The target is an N-acetyltransferase from Staphylococcus auricularis.

Target sequence: MRRIKAEDNEWIMTIAQLHETQLYEQGFVSEVTSFSTGLRAEMIYRRLYYEDDLIEAVFDHDQLAGVVWGHYDDQNQTVLIEFLYVEPEYRHQHIGTQLKQNLEQWAKEQGASAITSTVKVHNTEMVRLNQHLGYDIDQYVMRKSLTTDSEPNDKE

Starting minibinder: MLSSEKEYEEAFEEMENYAKSLIKQYREDGGISEKEFKEMLEIHMERYFELLRGYLLFRRFRRRRR

Here is the predicted structure of the unmutated complex.
């Protein structure tokens, strides 16, 4: 496990690419470009250099296997998990647990009273991991569709 | 500095498309936070001014060619 520093330009670019790819896969952006990745990398650099965010990564040789990114909000004494990702081929190997436990230790060192994480409801493995690690559900984001597709049975 | 009017036109279009994407990311539930939106917007504006300054220099070099 390695702490990423502001000087790690190539790893910052790699993590920026990964973050933008996850936004694309989740439907938040329609494409990932070198421009969007470059802006993300600059944002990550500023978080590491000016705001002392924690980014730690696990590597298998030269391949990034997983990464966690935490931000300490000192006004609320809360660590926000900005990003947590484990490559599919490295899942179920306790890498996510290691990353979150290391983030929790860092959060204690910052004087944080809480850690917050956002998890999609269908990601049952991450929900289960969080509950095992002592997280409680804080709130739900609920959605009602106002568009209705025709269904064969409704036409009857 | 880019080397042609067309390259600058494409770069400005990319800037506009990114701004629209950033607004969409902020507008959607579960997208980016207000803090992240402001951070990315600030960086984008800085890159826009850099591109604009480069374009003005490009225009000056074109005027000096004979």
């Amino acid at each position: 496990m390695r702490r990423i520093k502001a000087e790690d330009n190539e790893w910052i670019m790699t993590i920026a690419q990964l973050h933008e790819t996850q936004l694309y896969e989740q439907g938040f952006v329609s494409e990932v470009t070198s421009f969007s990745t470059g802006l993300r990398a600059e944002m990550i650099y500023r978080r590491l250099y000016y705001e002392d965010d924690l980014i730690e990564a696990v590597f298998d040789h030269d391949q990034l296997a997983g990464v966690v990114w935490g931000h300490y909000d000192d006004q609320n004494q809360t660590v926000l998990i900005e990003f947590l990702y484990v490559e599919p081929e490295y899942r179920h190997q306790h890498i996510g647990t290691q990353l979150k436990q290391n983030l929790e230790q860092w959060a204690k060192e910052q004087g944080a009273s809480a850690i917050t994480s956002t998890v999609k409801v269908h990601n049952t493995e991450m929900v289960r991991l969080n509950q095992h690690l002592g997280y409680d559900i804080d709130q739900y984001v609920m959605r009602k569709s106002l568009t209705t597709d025709s269904e064969p049975n409704d036409k009857e | 500095m880019l080397s042609s009017e067309k390259e600058y036109e494409e770069a400005f279009e990319e800037m506009e498309n990114y701004a629209k994407s950033l607004i969409k990311q902020y507008r959607e539930d579960g997208g980016i936070s207000e803090k992240e939106f402001k951070e990315m917007l600030e960086i984008h504006m800085e890159r826009y001014f850099e591109l604009l300054r480069g374009y003005l220099l490009f225009r000056r070099f074109r005027r000096r060619r004979r």

Every structure and binding effect here is a prediction drawn from computer-modelled interfaces, and none is a measurement.

We begin with E36S, in the binder's second helix. E36 forms a salt bridge with target R40 and rests against target M43, but lies near the like-charged target E82. Our first entry is a prediction of essentially no change in binding, so the parent sequence stays. The serine hydrogen-bonds to target R47 and E82, while binder Q25 reaches target F28 and R40. These gains may offset the lost salt bridge.

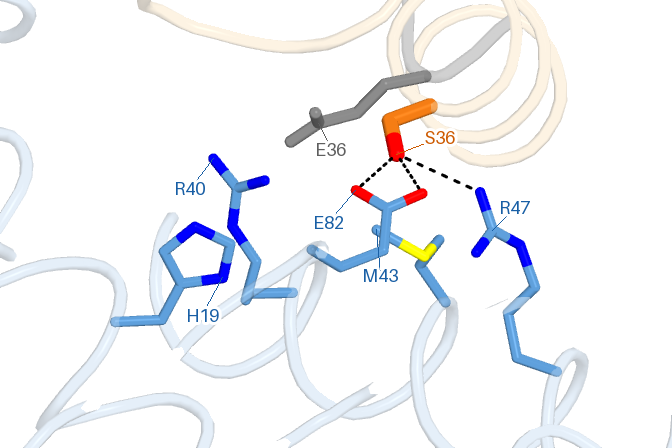
E36S near target R40, M43, R47 and E82, with the old side chain gray, the new one orange and target residues blue. The close-ups each come from a single predicted structure, whose polar contacts are dashed; the text follows the consensus of the predictions, so the two can differ.

Next comes M15Y/K35N/R47Y. Binder M15 touches target F35, and binder K35 pairs with target E51 beside target H71 and R47. The binder's own R47 contacts target L39 and pairs with target E42. This combination is expected to weaken binding greatly. The model cannot place the variant reliably, and we cannot divide the blame among the substitutions.

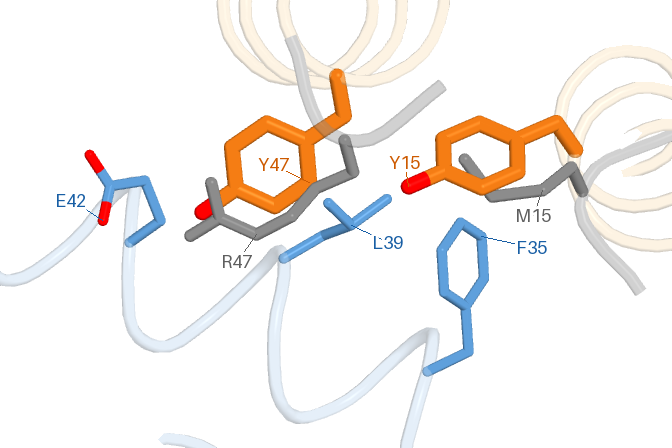
R47Y and M15Y, with target F35, L39 and E42.

Now take K35N alone, replacing the lysine that pairs with target E51 and leans on H71. We can annotate this one as weakening predicted binding, and again the binder's placement is uncertain. Asparagine is shorter and uncharged, so it may give up the lysine's contacts without finding replacements.

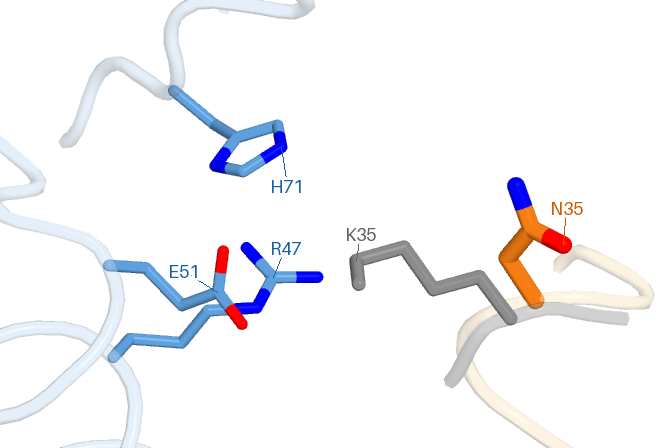
K35N, with target R47, E51 and H71.

D29Y sits at the end of the binder's first helix, where the aspartate only grazes target F28. For this variant, binding probably improves, and it becomes the parent sequence. The tyrosine reaches target V141, although binder R47 loses its salt bridge to target E42. A large aromatic ring plausibly buries nonpolar surface that a small, charged side chain cannot.

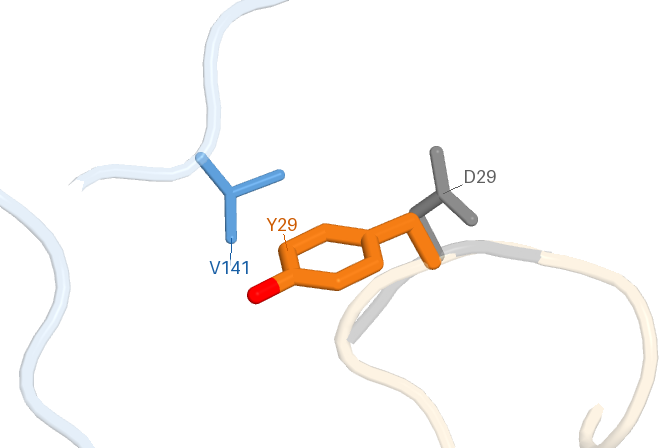
D29Y, with target V141.

In S21N, we replace a first-helix serine that just brushes target V29. In silico, affinity declines relative to the parent sequence. Yet the asparagine hydrogen-bonds to target E31, binder H44 reaches target L39, and binder R47 regains its bridge to target E42. The contacts do not explain this loss.

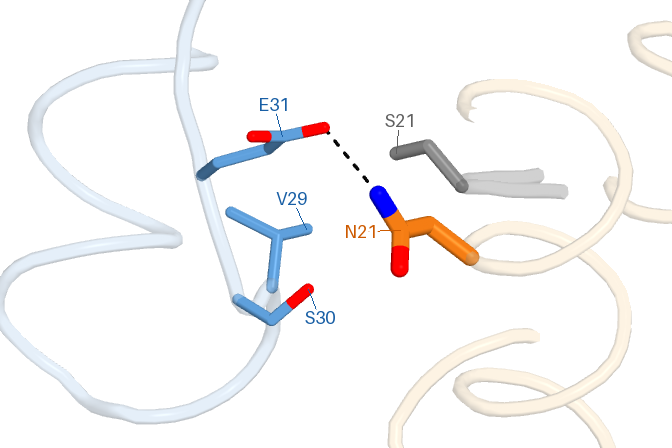
S21N, with target V29, S30 and E31.

We return to E36S, now alongside Y29, again removing the glutamate that pairs with target R40. The computed call is that binding is flat, and we keep the glutamate. As before, serine hydrogen-bonds to target R47 and E82, and binder Q25 to target R40. One set of polar partners seems about as good as the other.

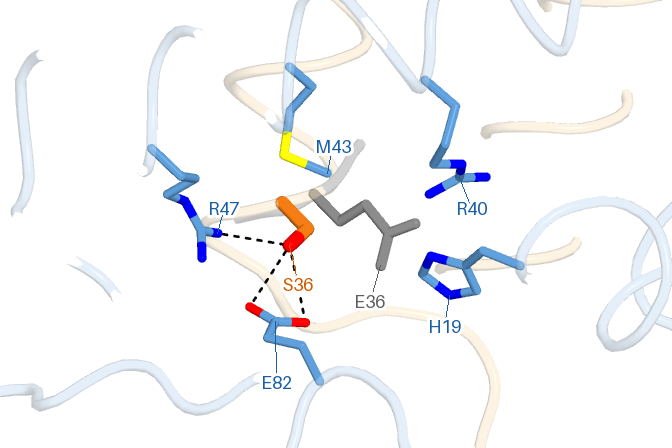
E36S, with target H19, R40, M43, R47 and E82.

Consider E14D/K35S/E39A. Binder E14 lies against target F35, and binder K35 pairs with target E51. Binder E39 touches target M43 and forms a salt bridge with target R47, though it is also near the negative E51. We enter this variant as predicted to match the parent sequence, which we retain. D14 still meets target F35, and A39 still meets M43. Binder S35 hydrogen-bonds to target R47 and E82, and binder S33 also bonds to E82. This network may compensate for the missing salt bridges, so lysine at 35 is not indispensable in every setting.

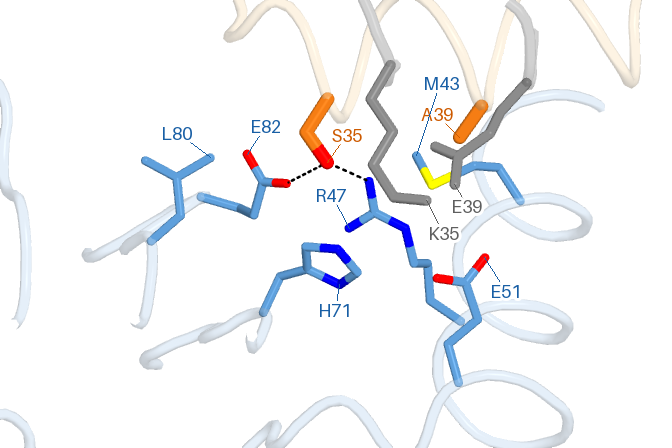
K35S and E39A, with target M43, R47, E51, H71, L80 and E82.

M15Y/S21T/K24R changes the binder's first helix. M15 contacts target F35, S21 skims target V29, and K24 hydrogen-bonds to the backbone of target G27. We expect much weaker binding. Y15 still meets F35, T21 has no lasting partner, and R24 bonds to target S30 instead. Both variants containing M15Y have fared badly, which makes the bulkier ring a suspect, but neither isolates it.

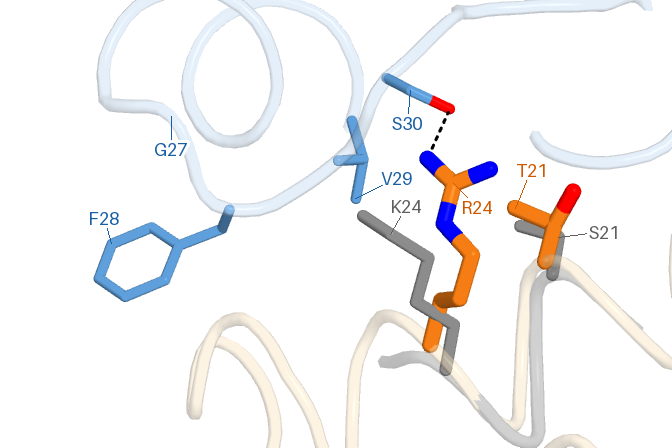
K24R and S21T, with target G27, F28, V29 and S30.

Here is E39A by itself, removing the glutamate that lies along target M43 and pairs with target R47. The annotation reads weaker binding in the model. Alanine hardly reaches M43, and binder K35 loses its salt bridge to target E51. So E39 may help organize this charged cluster. The same alanine is tolerated alongside E14D/K35S, perhaps because S35 supplies other bonds to target R47.

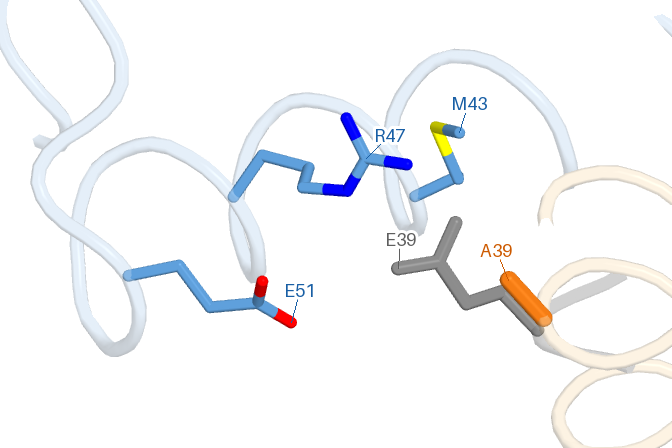
E39A, with target M43, R47 and E51.

E36L puts a hydrophobic residue where the glutamate sits among target R40, M43 and E82. For this variant, binding probably persists about unchanged, and the parent sequence stands. Leucine nestles against target M43, W69 and E82. The added packing and the removal of a charge repulsion may balance the lost salt bridge.

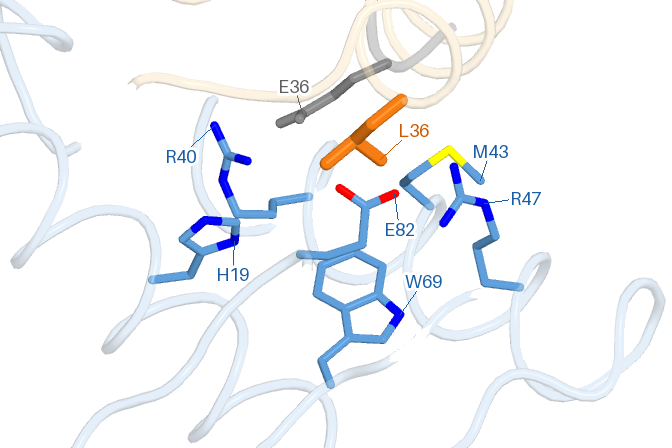
E36L, with target H19, R40, M43, R47, W69 and E82.

With E14R, we reverse the charge of a binder residue that rests on target F35. In silico, affinity falls far below that of the parent sequence. The arginine makes no stable contact with the target. Its length or positive charge may keep it from settling against the ring, although one lost contact hardly explains so large a drop.

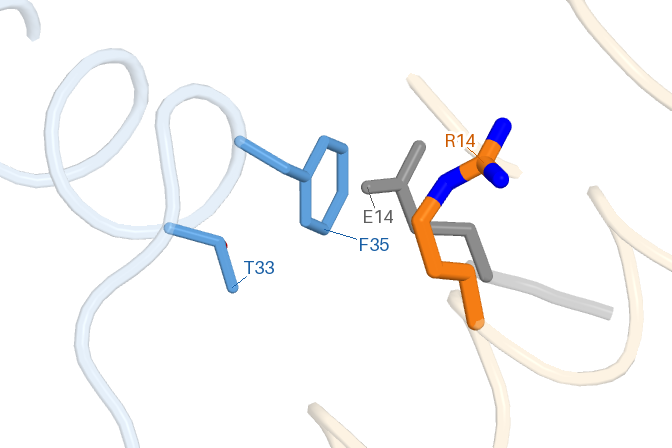
E14R, with target T33 and F35.

Q25N shortens a binder side chain that lies against F28 and V29 in a target loop. The predicted call is that binding is sharply down. Asparagine only skims target F28, V29 and S30, and binder Y29 loses target V141. The amide group is the same, so glutamine's extra methylene probably matters for reaching this loop.

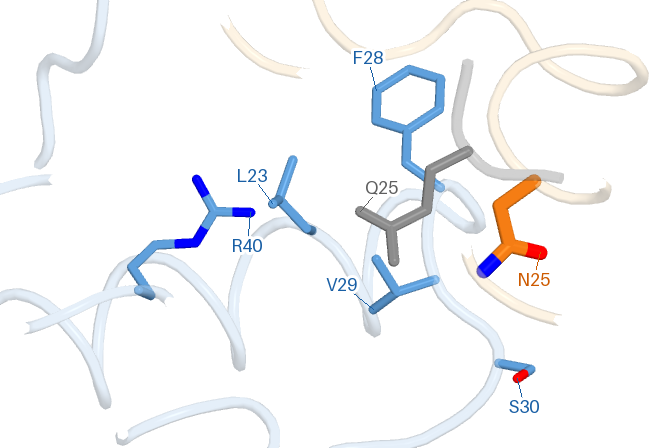
Q25N, with target L23, F28, V29, S30 and R40.

K35Q replaces the lysine that pairs with target E51 and runs alongside target R47 and H71. This entry is a large predicted regression, with no dependable placement of the binder. Glutamine keeps much of lysine's length but none of its charge. Like asparagine, it may forfeit the salt bridge without building the alternative network seen with serine in E14D/K35S/E39A.

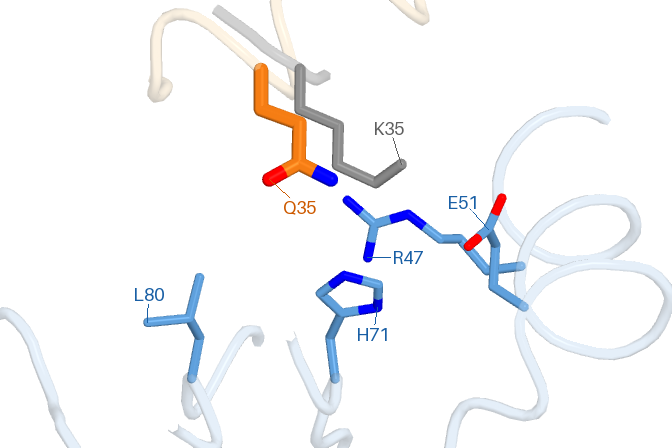
K35Q, with target R47, E51, H71 and L80.

E39R reverses the charge on the glutamate that contacts target M43 and pairs with target R47. It is expected to weaken binding severely, and the model settles on no reliable arrangement. A likely reason is that we now have a positive side chain facing target R47, with target R46 nearby, turning attraction into repulsion.

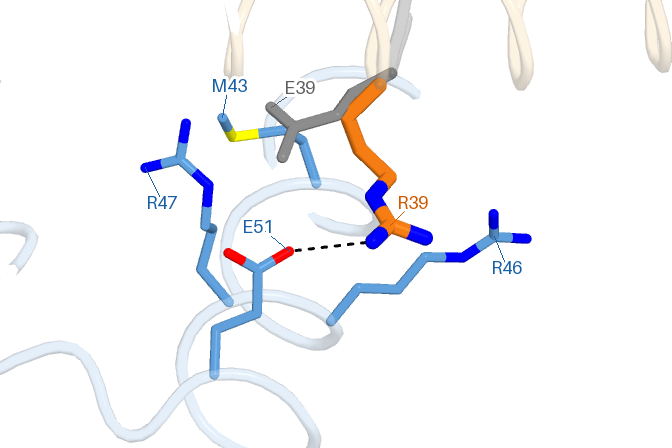
E39R, with target M43, R46, R47 and E51.

I32L lies in the loop between the binder's helices, where isoleucine makes only glancing contact with target L23. We annotate it as greatly weakening predicted binding. Leucine has no consistent target partner, but so small a contact loss does not account for the result. Isoleucine's branching near the backbone may help shape the loop.

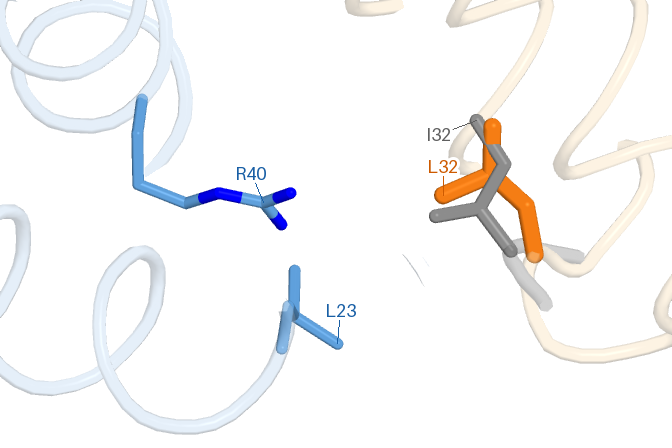
I32L, with target L23 and R40.

Now E14L, again replacing the glutamate against target F35. For this variant, binding probably stays about the same, so we keep E14. Leucine maintains the contact with the ring. A negative charge is evidently optional here: glutamate, leucine and, in combination, aspartate all touch F35 and are tolerated, whereas arginine loses it.

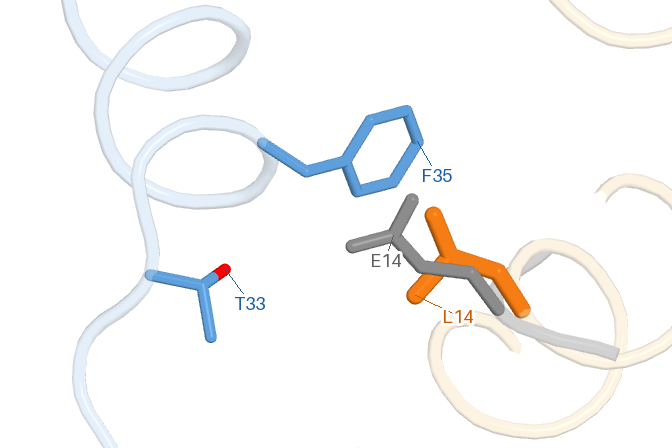
E14L, with target T33 and F35.

Q25E/K35Q/E36Y alters the binder residues that contact target F28 and V29, pair with target E51, and pair with target R40, respectively. In silico, affinity drops far below that of the parent sequence, and the binder cannot be positioned with confidence. K35Q alone already does this, so we learn little about the other substitutions.

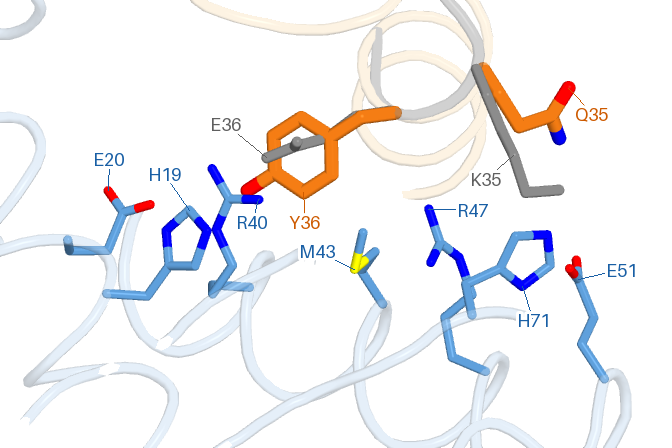
E36Y and K35Q laid onto the earlier design's pose, with target H19, E20, R40, M43, R47, E51 and H71.

H44F changes a histidine in the binder's second helix that sits against target F35. The computed call is that binding is up by a large margin, and this becomes the parent sequence. Phenylalanine contacts both target F35 and L39. Binder R47 shifts from target L39 to F35 and pairs with target E42, though it also nears the positive target R46. A nonpolar ring probably suits this hydrophobic patch better than histidine, whose nitrogens are costly to bury without partners.

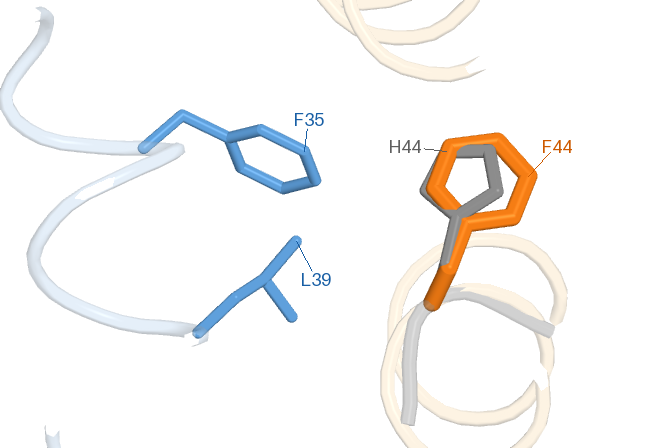
H44F, with target F35 and L39.

In G31I/M40L/R62G, binder G31 is a loop residue that scarcely meets target F28. Binder M40 lies against target L39, R40 and M43, and binder R62 has no lasting target contact. We enter a predicted improvement and carry all three substitutions forward. I31 now presses against F28, and binder Y29 moves from target V141 to join it. L40 keeps R40 and M43 but gives up L39, while G62 stays out of contact. Better burial of F28 is a plausible reason, but no variant separates these substitutions.

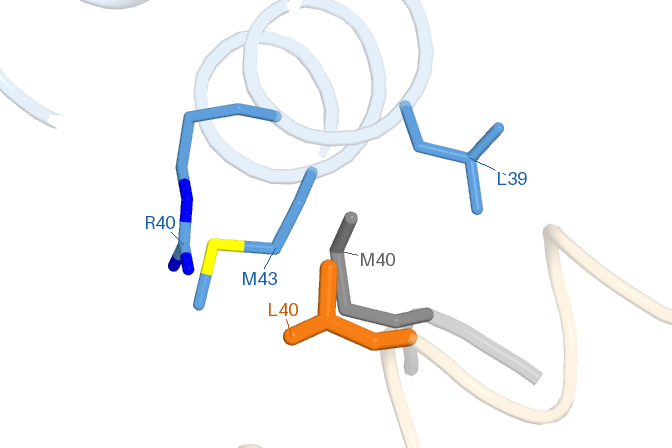
M40L, with target L39, R40 and M43.

That gives us the best design overall, D29Y/G31I/M40L/H44F/R62G. It has a confidently modelled interface and is predicted to bind far better than the starting design.

Final sequence: MLSSEKEYEEAFEEMENYAKSLIKQYREYGIISEKEFKELLEIFMERYFELLRGYLLFRRFGRRRR

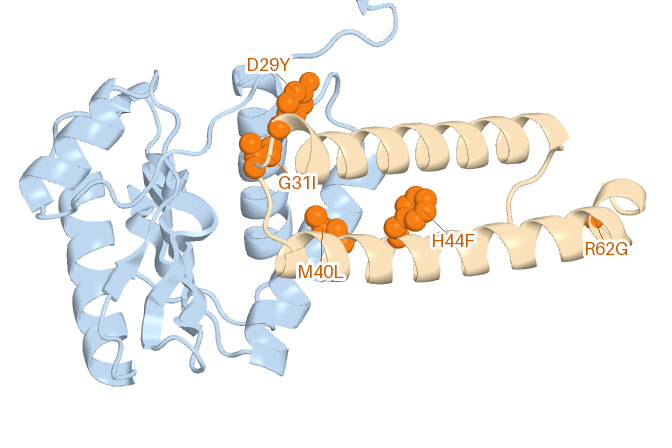
The final complex, with the target pale blue, the binder pale orange and the side chains that differ from the start as orange spheres.

So what does this target want? The predictions favor hydrophobic cover for its helical face at F35, L39 and M43. Binder M15, Y18, L40, I43 and F44 provide it, and phenylalanine at 44 is the clearest single gain. They also favor large, mostly nonpolar side chains near target F28: tyrosine at binder position 29, and isoleucine at 31, though that is tested only in combination.

Beside this packing, the predictions favor matched charges, with binder K35 facing target E51 and binder E39 facing target R47. Binder E46 also pairs with target R46, but is never varied. Position 36 accepts glutamate, serine or leucine, and position 14 accepts glutamate or leucine.

The models argue against arginine at binder positions 14 and 39, asparagine or glutamine at 35, and alanine at 39 on its own. They also favor keeping binder S21, Q25 and I32, where even conservative-looking substitutions cost predicted affinity.